# Tuning a nanobody against Lacticaseibacillus thymidylate kinase

The surface this nanobody covers on Lacticaseibacillus thymidylate kinase combines exposed leucines, polar strand residues and an acidic edge. Structures and binding effects here are model predictions, and experiments could disagree.

Target: MKLVHIIGADGTGKSTICLELENVLHSSHAHDLYRSNPSLHDFIGIYQLPDNEVVAIISQGDLEQIIKKHIVELEKELNVLSLSFPDLDYLVLTSRSKGAGYCFVRNLCDTKIVGTKRLASVNYFPFRTNKLTLNNNTEMDQKNCLRSSYGKHLSSLDRV

Starting nanobody: EVQLLESGGGLVQPGGSLRLSCAASGRTPRLRTMGWFRQAPGKGREFVATIAVSTGKTYYGDSVKGRFTISRDNSKNTAYLQMNSLRAEDTAVYYCAATERVIFEYDDPDDFDYWGQGTQVTVSS

The two are predicted to dock like this:
Amino acid sequence: MKLVHIIGADGTGKSTICLELENVLHSSHAHDLYRSNPSLHDFIGIYQLPDNEVVAIISQGDLEQIIKKHIVELEKELNVLSLSFPDLDYLVLTSRSKGAGYCFVRNLCDTKIVGTKRLASVNYFPFRTNKLTLNNNTEMDQKNCLRSSYGKHLSSLDRV
Amino acid sequence: EVQLLESGGGLVQPGGSLRLSCAASGRTPRLRTMGWFRQAPGKGREFVATIAVSTGKTYYGDSVKGRFTISRDNSKNTAYLQMNSLRAEDTAVYYCAATERVIFEYDDPDDFDYWGQGTQVTVSS
């Protein structure tokens, strides 16, 4: 599993980046398997790509307890789909740049325990936001890094 | 391409048992669902059983519940169908099916991308 970790202070665009990643998935013909809040930017989403890879996004993460709660909810929705965390090719999580929430996400990578499952591998891909950026090009450069973090398949789909 | 090879079909008396096997081979790394469908002469394709590869969750057609058991061997990429208490109405060609897609309707043959050639099961006195 590839863990995409969006890191930044509140108001630095973490939820906006998660929405833009969802838009990239949709423009790449991803199929929605689950979407918790259809009209909101704070959501849990599960998607299947045309090559059958499965992506999950948890757009909201700040406090450790909030991140844990959303992981429990995601595991529940995966189980409704007859899936589990080993079925995910990508998991997108958010947190602040330090504190218990950040440490919790880092510990998922180190232990390879996500929810109730032990994974064979977790490859870590951090992406940091910058609240003080006044230039949309810097935020666009961060989005482009996240696209390449989805690996070869997503890079091919970006050419659509 | 994934190739599915069925085995274990044959002739059996009513009340007897058979075990079907479906071995998946080829270059696809990740089947998500495997299952069995059957087609009797003059009838459409009927759902028998499916198994979710990752969770081991099983689903059965109403006509086979309690008599048939689907299982899987992860190490061999093989699904099994244990058929007990066989009846004349179980006479059919049994097809192994598999998909790499996440599916919502485990009983819809259109959701399955890979199919075996079929194995004949005949229940006759």
């Amino acid at each position: 599993m590839k863990l995409v970790h969006i890191i930044g202070a509140d108001g630095t665009g973490k939820s906006t980046i998660c929405l833009e990643l969802e838009n990239v998935l949709h423009s790449s013909h991803a199929h929605d398997l689950y979407r918790s809040n259809p009209s909101l930017h704070d959501f849990i989403g599960i998607y299947q790509l045309p090559d059958n890879e499965v992506v999950a996004i948890i757009s909201q993460g700040d406090l450790e307890q909030i991140i844990k709660k959303h992981i429990v909810e995601l595991e529940k929705e995966l189980n409704v789909l007859s899936l589990s965390f080993p079925d995910l090719d990508y998991l997108v999580l958010t947190s602040r740049s330090k504190g218990a929430g950040y440490c919790f996400v880092r510990n998922l990578c180190d232990t390879k325990i996500v929810g109730t499952k032990r994974l064979a591998s977790v490859n870590y891909f951090p992406f940091r936001t910058n609240k003080l950026t006044l230039n949309n090009n810097t935020e666009m450069d961060q989005k482009n890094c996240l696209r390449s973090s989805y690996g070869k398949h997503l890079s091919s789909l970006d050419r659509v | 391409e994934v190739q599915l090879l069925e085995s274990g079909g044959g002739l059996v008396q009513p009340g007897g048992s058979l075990r079907l096997s479906c071995a998946a081979s080829g270059r696809t790394p990740r089947l998500r669902t495997m299952g069995w469908f059957r087609q009797a002469p003059g009838k459409g394709r009927e759902f028998v059983a499916t198994i979710a590869v990752s969770t081991g969750k099983t689903y059965y057609g109403d006509s086979v519940k309690g008599r048939f058991t689907i299982s899987r061997d992860n190490s061999k990429n093989t699904a099994y169908l244990q058929m007990n208490s066989l009846r004349a109405e179980d006479t059919a060609v049994y097809y192994c099916a598999a998909t790499e897609r996440v599916i919502f309707e485990y009983d819809d043959p259109d959701d399955f991308d890979y199919w075996g050639q079929g194995t004949q099961v005949t229940v006759s006195s």

Numbering is sequential along each chain, rather than by an antibody scheme. Substitutions are always in the binder, and each trial modifies the working design, the best so far.

## Trial 1: K57Y+V102T

K57 in CDR2 only grazes target N79 and S82. V102 in CDR3 rests against target L33, Q48 and L83, and its backbone hydrogen-bonds to Q48. As a result of these substitutions, predicted affinity is lost. No reliable pose emerges. Threonine may put an unwelcome hydroxyl among the leucines, though K57Y could also contribute.

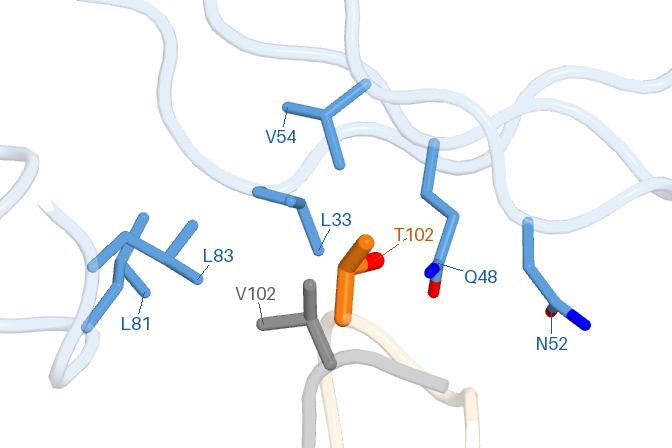
V102T overlaid on the earlier pose near target L33, Q48 and L83, with old side chains gray, new ones orange and target residues blue. In every panel, a dashed line is a polar contact in that particular model; only those that persist from model to model count as bonds in the text.

## Trial 2: R32H+E100S+F104V

R32 in CDR1 forms salt bridges with target D87 and D89 and hydrogen-bonds to the N52 backbone. In CDR3, E100 touches target N52, and F104 lies against target L33 and L81. The computed call on binding is neutral.

H32 hydrogen-bonds to the target's L81 backbone and touches L83, while S100 keeps N52 and adds a backbone hydrogen bond to Q48. V104 disengages and binder Y59 loses target S82, but V102 reaches target L81. Gains and losses plausibly cancel.

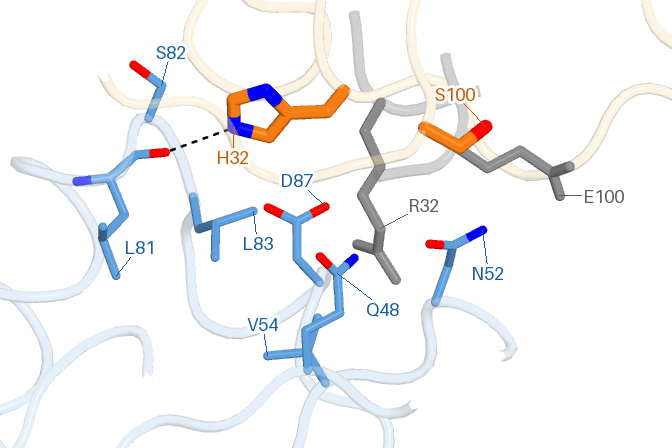
R32H+E100S near target Q48, N52, L81 and L83.

## Trial 3: R32H+E100S+V102N

R32 again starts at the target's aspartates, E100 at its N52 and V102 among its leucines. If tested, this variant is expected to come out behind the working design. Its placement is uncertain. Since the first two substitutions are tolerated in trial 2, suspicion falls on polar asparagine in a greasy site.

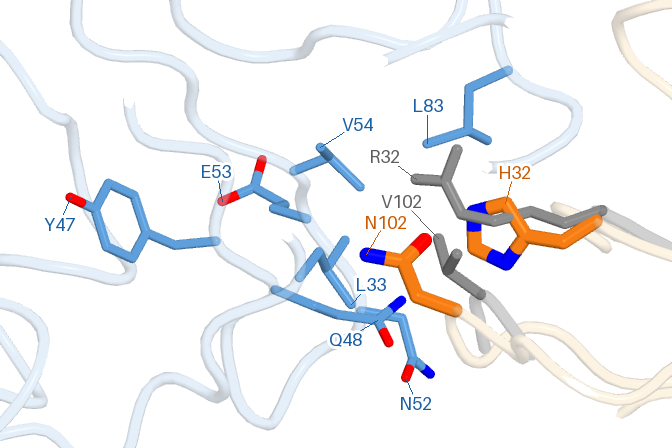
V102N+R32H overlaid on the earlier pose near target L33, Q48 and L83.

## Trial 4: R30K+F104N+Y106R

R30 in CDR1 hydrogen-bonds to the backbone of target P86 and D87 and pairs with D87 and D89. F104 covers target L33 and L81, while Y106 in CDR3 has no lasting contact. Flagging this one as probably tighter in the model, so it becomes the working design.

K30 keeps only the D89 salt bridge, neither N104 nor R106 steadily engages, and binder Y59 loses target S82. These thinner contacts do not explain the gain.

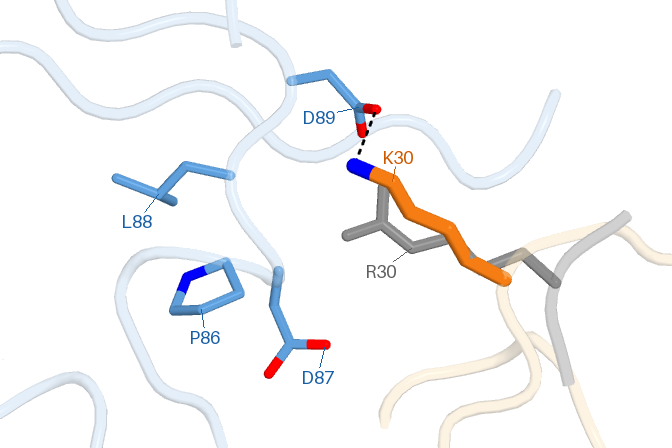
R30K near target P86, D87 and D89.

## Trial 5: T33V+T55V+T99V

T55 in CDR2 leans on target S82 and L83, whereas T33 in CDR1 and T99 in CDR3 have no persistent partner. Together, the substitutions make predicted binding much weaker, with no dependable pose. Each removes a hydroxyl, and one of those might support a loop's shape.

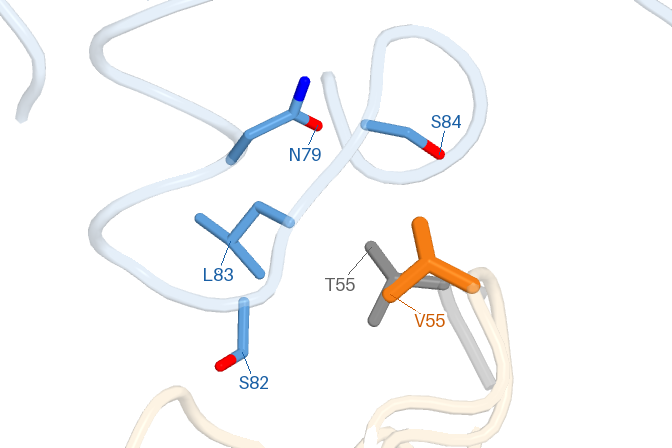
T55V overlaid on the earlier pose near target S82 and L83.

## Trial 6: R32H+K57N+E100K

R32 now touches target V54 as well as N52, D87 and D89. K57 brushes target N79 and S82, and E100 meets target N52. With these substitutions, the modelled binder appears to hold just as tightly.

H32 again moves to target L81 and L83, and V102 gains L81. K100 keeps target N52 and adds a backbone bond to Q48, N57 stays peripheral, and binder S54 loses target S84. The new contacts may simply offset the lost salt bridges.

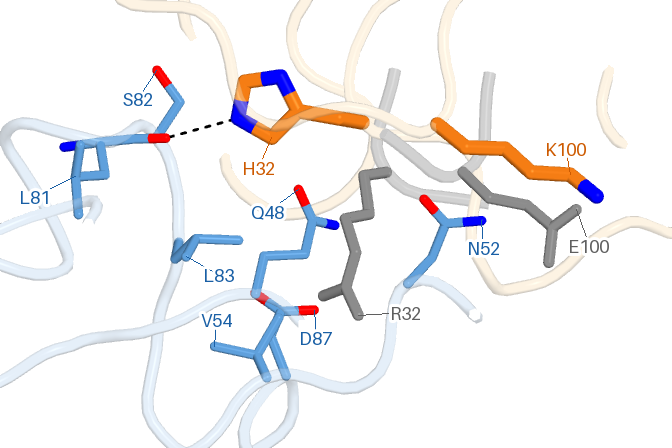
R32H+E100K near target Q48, N52, L81 and L83.

## Trial 7: R32K+T55S+E105D

R32 pairs with the target's aspartates, T55 sits against its S82 and L83, and E105 in CDR3 has no stable partner. Predicted affinity falls sharply as a result, and the pose is unresolved. Lysine lacks arginine's branched hydrogen-bonding head, and serine offers the leucine less surface, so either could matter.

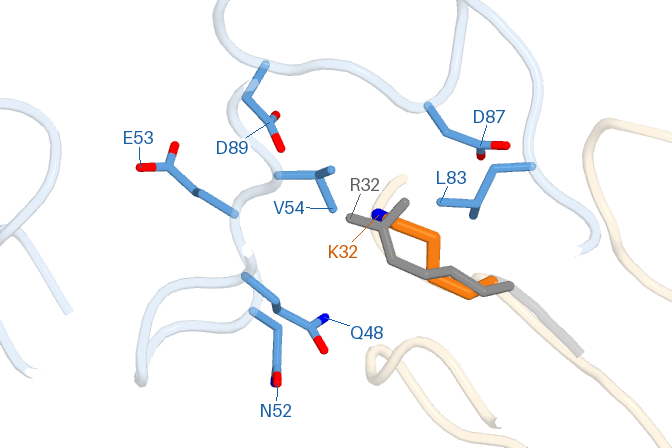
R32K near target N52, D87 and D89.

## Trial 8: K30E+S54D+T55Y

K30 pairs with target D89, S54 in CDR2 hydrogen-bonds to target S84 and D87, and T55 contacts target S82 and L83. The computed verdict on binding is strongly unfavorable. No credible pose is found. Two new carboxylates facing aspartates suggest repulsion, and tyrosine may add crowding.

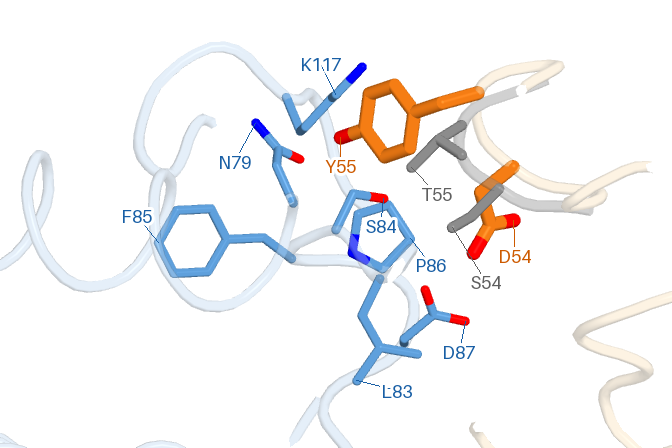
T55Y+S54D overlaid on the earlier pose near target L83, S84 and D87.

## Trial 9: R32K+S54R+V102P

R32 and S54 both engage target D87, while V102 supplies leucine contacts and a backbone bond to target Q48. This variant should land far behind the working design, according to the prediction. It has no trustworthy placement. Proline cannot donate a backbone hydrogen bond and arginine is much bulkier than serine, but R32K is also a suspect.

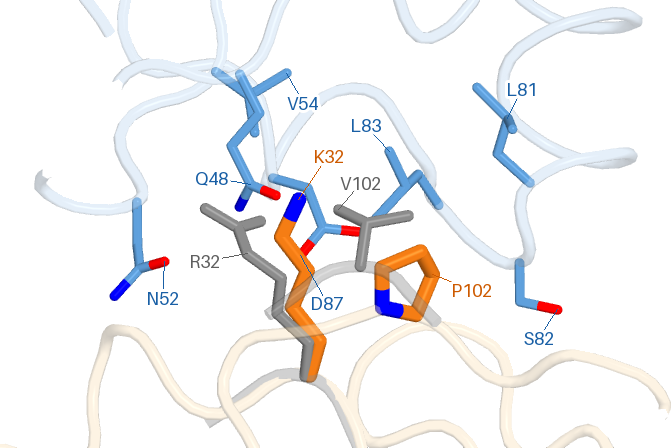
R32K+V102P overlaid on the earlier pose near target Q48, L83 and D87.

## Trial 10: R32S+S54G+R101K

R32 bridges to target D87 and D89, S54 bonds to target S84 and D87, and R101 in CDR3 skims target Q48 and N52. Flagging this as probably far looser in the model, with no settled pose. Removing two side-chain partners of D87 at once is a plausible cause.

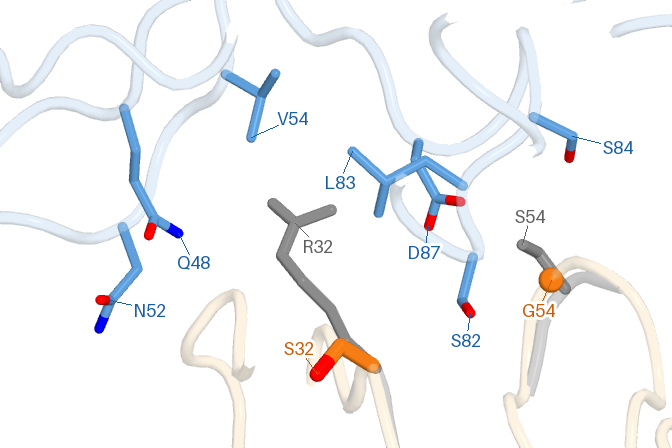
R32S+S54G overlaid on the earlier pose near target N52, S84 and D87.

## Trial 11: R32H+T55V+K57N

R32 faces the target's acidic edge, T55 touches its S82 and L83, and K57 grazes its N79 and S82. The combination makes predicted binding stronger and is carried forward.

H32 engages the target's L81 backbone and L83, V55 keeps S82 and L83, and N57 just brushes S82. Binder E100 gains a hydrogen bond to target N52 and V102 reaches L81, while S54 loses target S84. Trial 6 has E100K in place of T55V and only draws level, so valine's nonpolar fit against L83 may help.

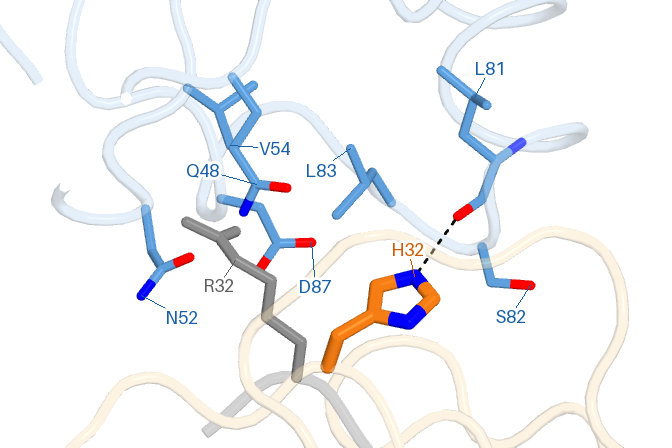
R32H near target L81, L83 and D87.

## Trial 12: T33V+E100K+D113E

E100 touches and hydrogen-bonds to target N52, and its backbone bonds to Q48. T33 and CDR3's D113 have no regular target contact. With this set, the modelled binder appears to hold far less tightly.

K100 stays against N52 but loses both hydrogen bonds, and V33 and E113 remain unengaged. T33V also features in trial 5's large drop, hinting at a structural role for that threonine.

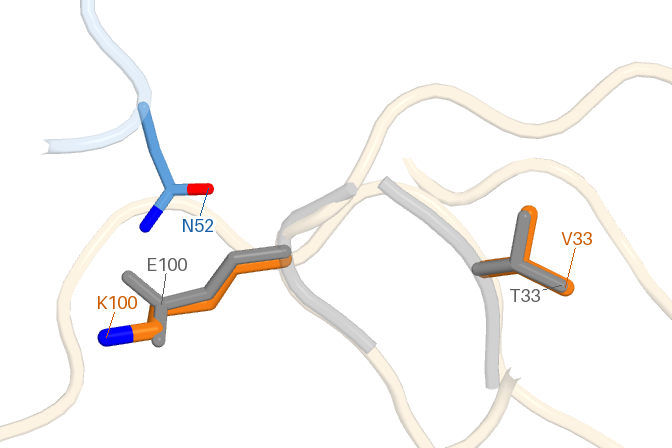
E100K+T33V with target N52.

## Trial 13: K30R+H32R

K30 binds target D89 and the D87 backbone, while H32 engages target L81 and L83. Restoring both starting arginines costs predicted affinity.

R30 adds target P86, R32 regains both salt bridges, and binder S54 recovers target S84. However, H32's contacts disappear, along with the E100 hydrogen bond to target N52 and the V102 contact with L81. In this background, covering the leucines seems worth more than extra charge pairs.

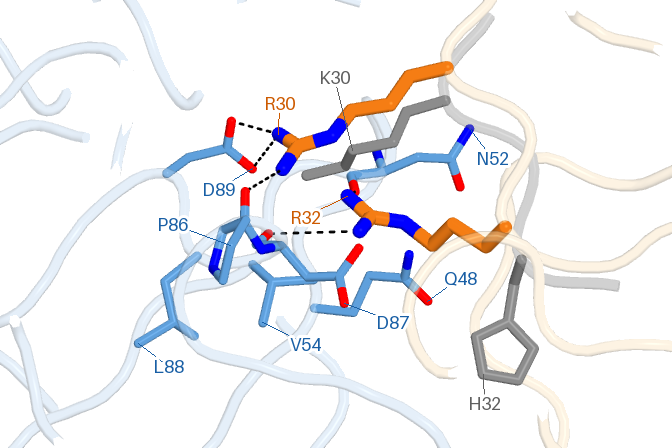
H32R+K30R near target N52, D87 and D89.

## Trial 14: P29S+E100K

P29 in CDR1 makes no sustained target contact, and E100 bonds to target Q48 and N52. The computed call on binding is favorable, making this the working design.

S29 stays unengaged. K100 keeps the Q48 backbone bond and N52 contact, loses the N52 hydrogen bond, and is joined at N52 by binder K30. Serine may let CDR1 settle differently. E100K has now accompanied neutral, much worse and better outcomes, so it cannot take the credit alone.

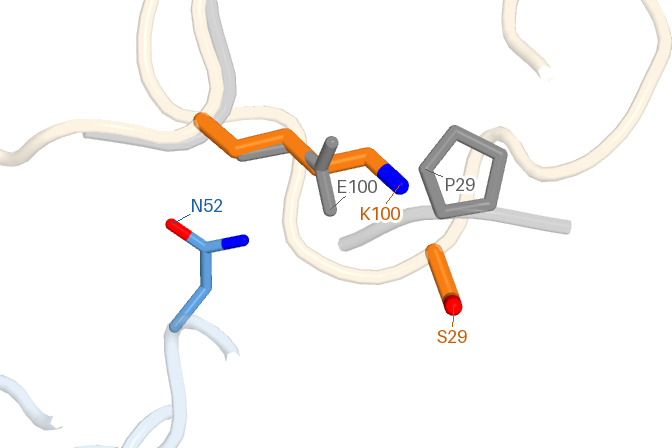
E100K+P29S with target N52.

## Trial 15: T99V+E105R

Neither CDR3 residue consistently touches the target. The variant is expected to come out level with the working design, which stays. V99 and R105 also remain unengaged, probably explaining the tolerance, although V102 loses its packing against target Q48.

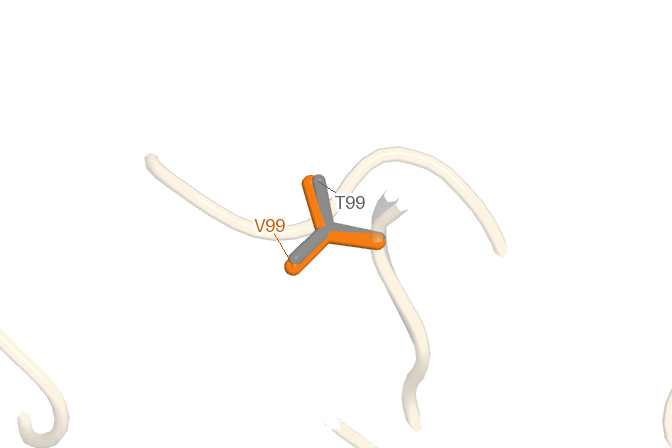
T99V, with no target residue close enough to show.

## What the target wants

The best design comes from trial 14 and carries P29S+R30K+R32H+T55V+K57N+E100K+F104N+Y106R. It is predicted to bind far better than the start, with moderate confidence in its interface.

Final nanobody: EVQLLESGGGLVQPGGSLRLSCAASGRTSKLHTMGWFRQAPGKGREFVATIAVSVGNTYYGDSVKGRFTISRDNSKNTAYLQMNSLRAEDTAVYYCAATKRVINERDDPDDFDYWGQGTQVTVSS

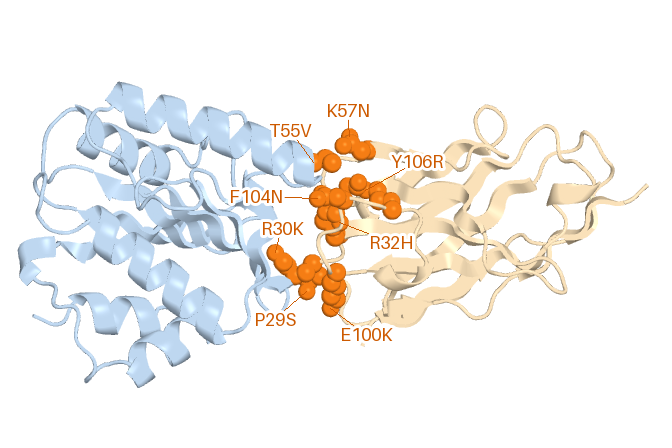
The final complex, with the target pale blue, the binder pale orange and changed side chains as orange spheres.

The predictions favor covering the target's leucines with compact side chains: V102 against L33, L81 and L83, V55 against L83, and H32 touching L83 while bonding to the L81 backbone. Around that core, they favor K30 opposite target D89, a small donor such as S54 for target D87, and backbone hydrogen bonds from binder positions 100 and 102 to target Q48. Binder R106 also hydrogen-bonds to target S82 in the final model, while the starting aromatic at 104 appears dispensable.

They disfavor polar residues or proline at binder position 102, acids facing target D87 and D89, lysine or serine at 32, and T33V. Every trial combines substitutions, so these individual preferences remain inferences.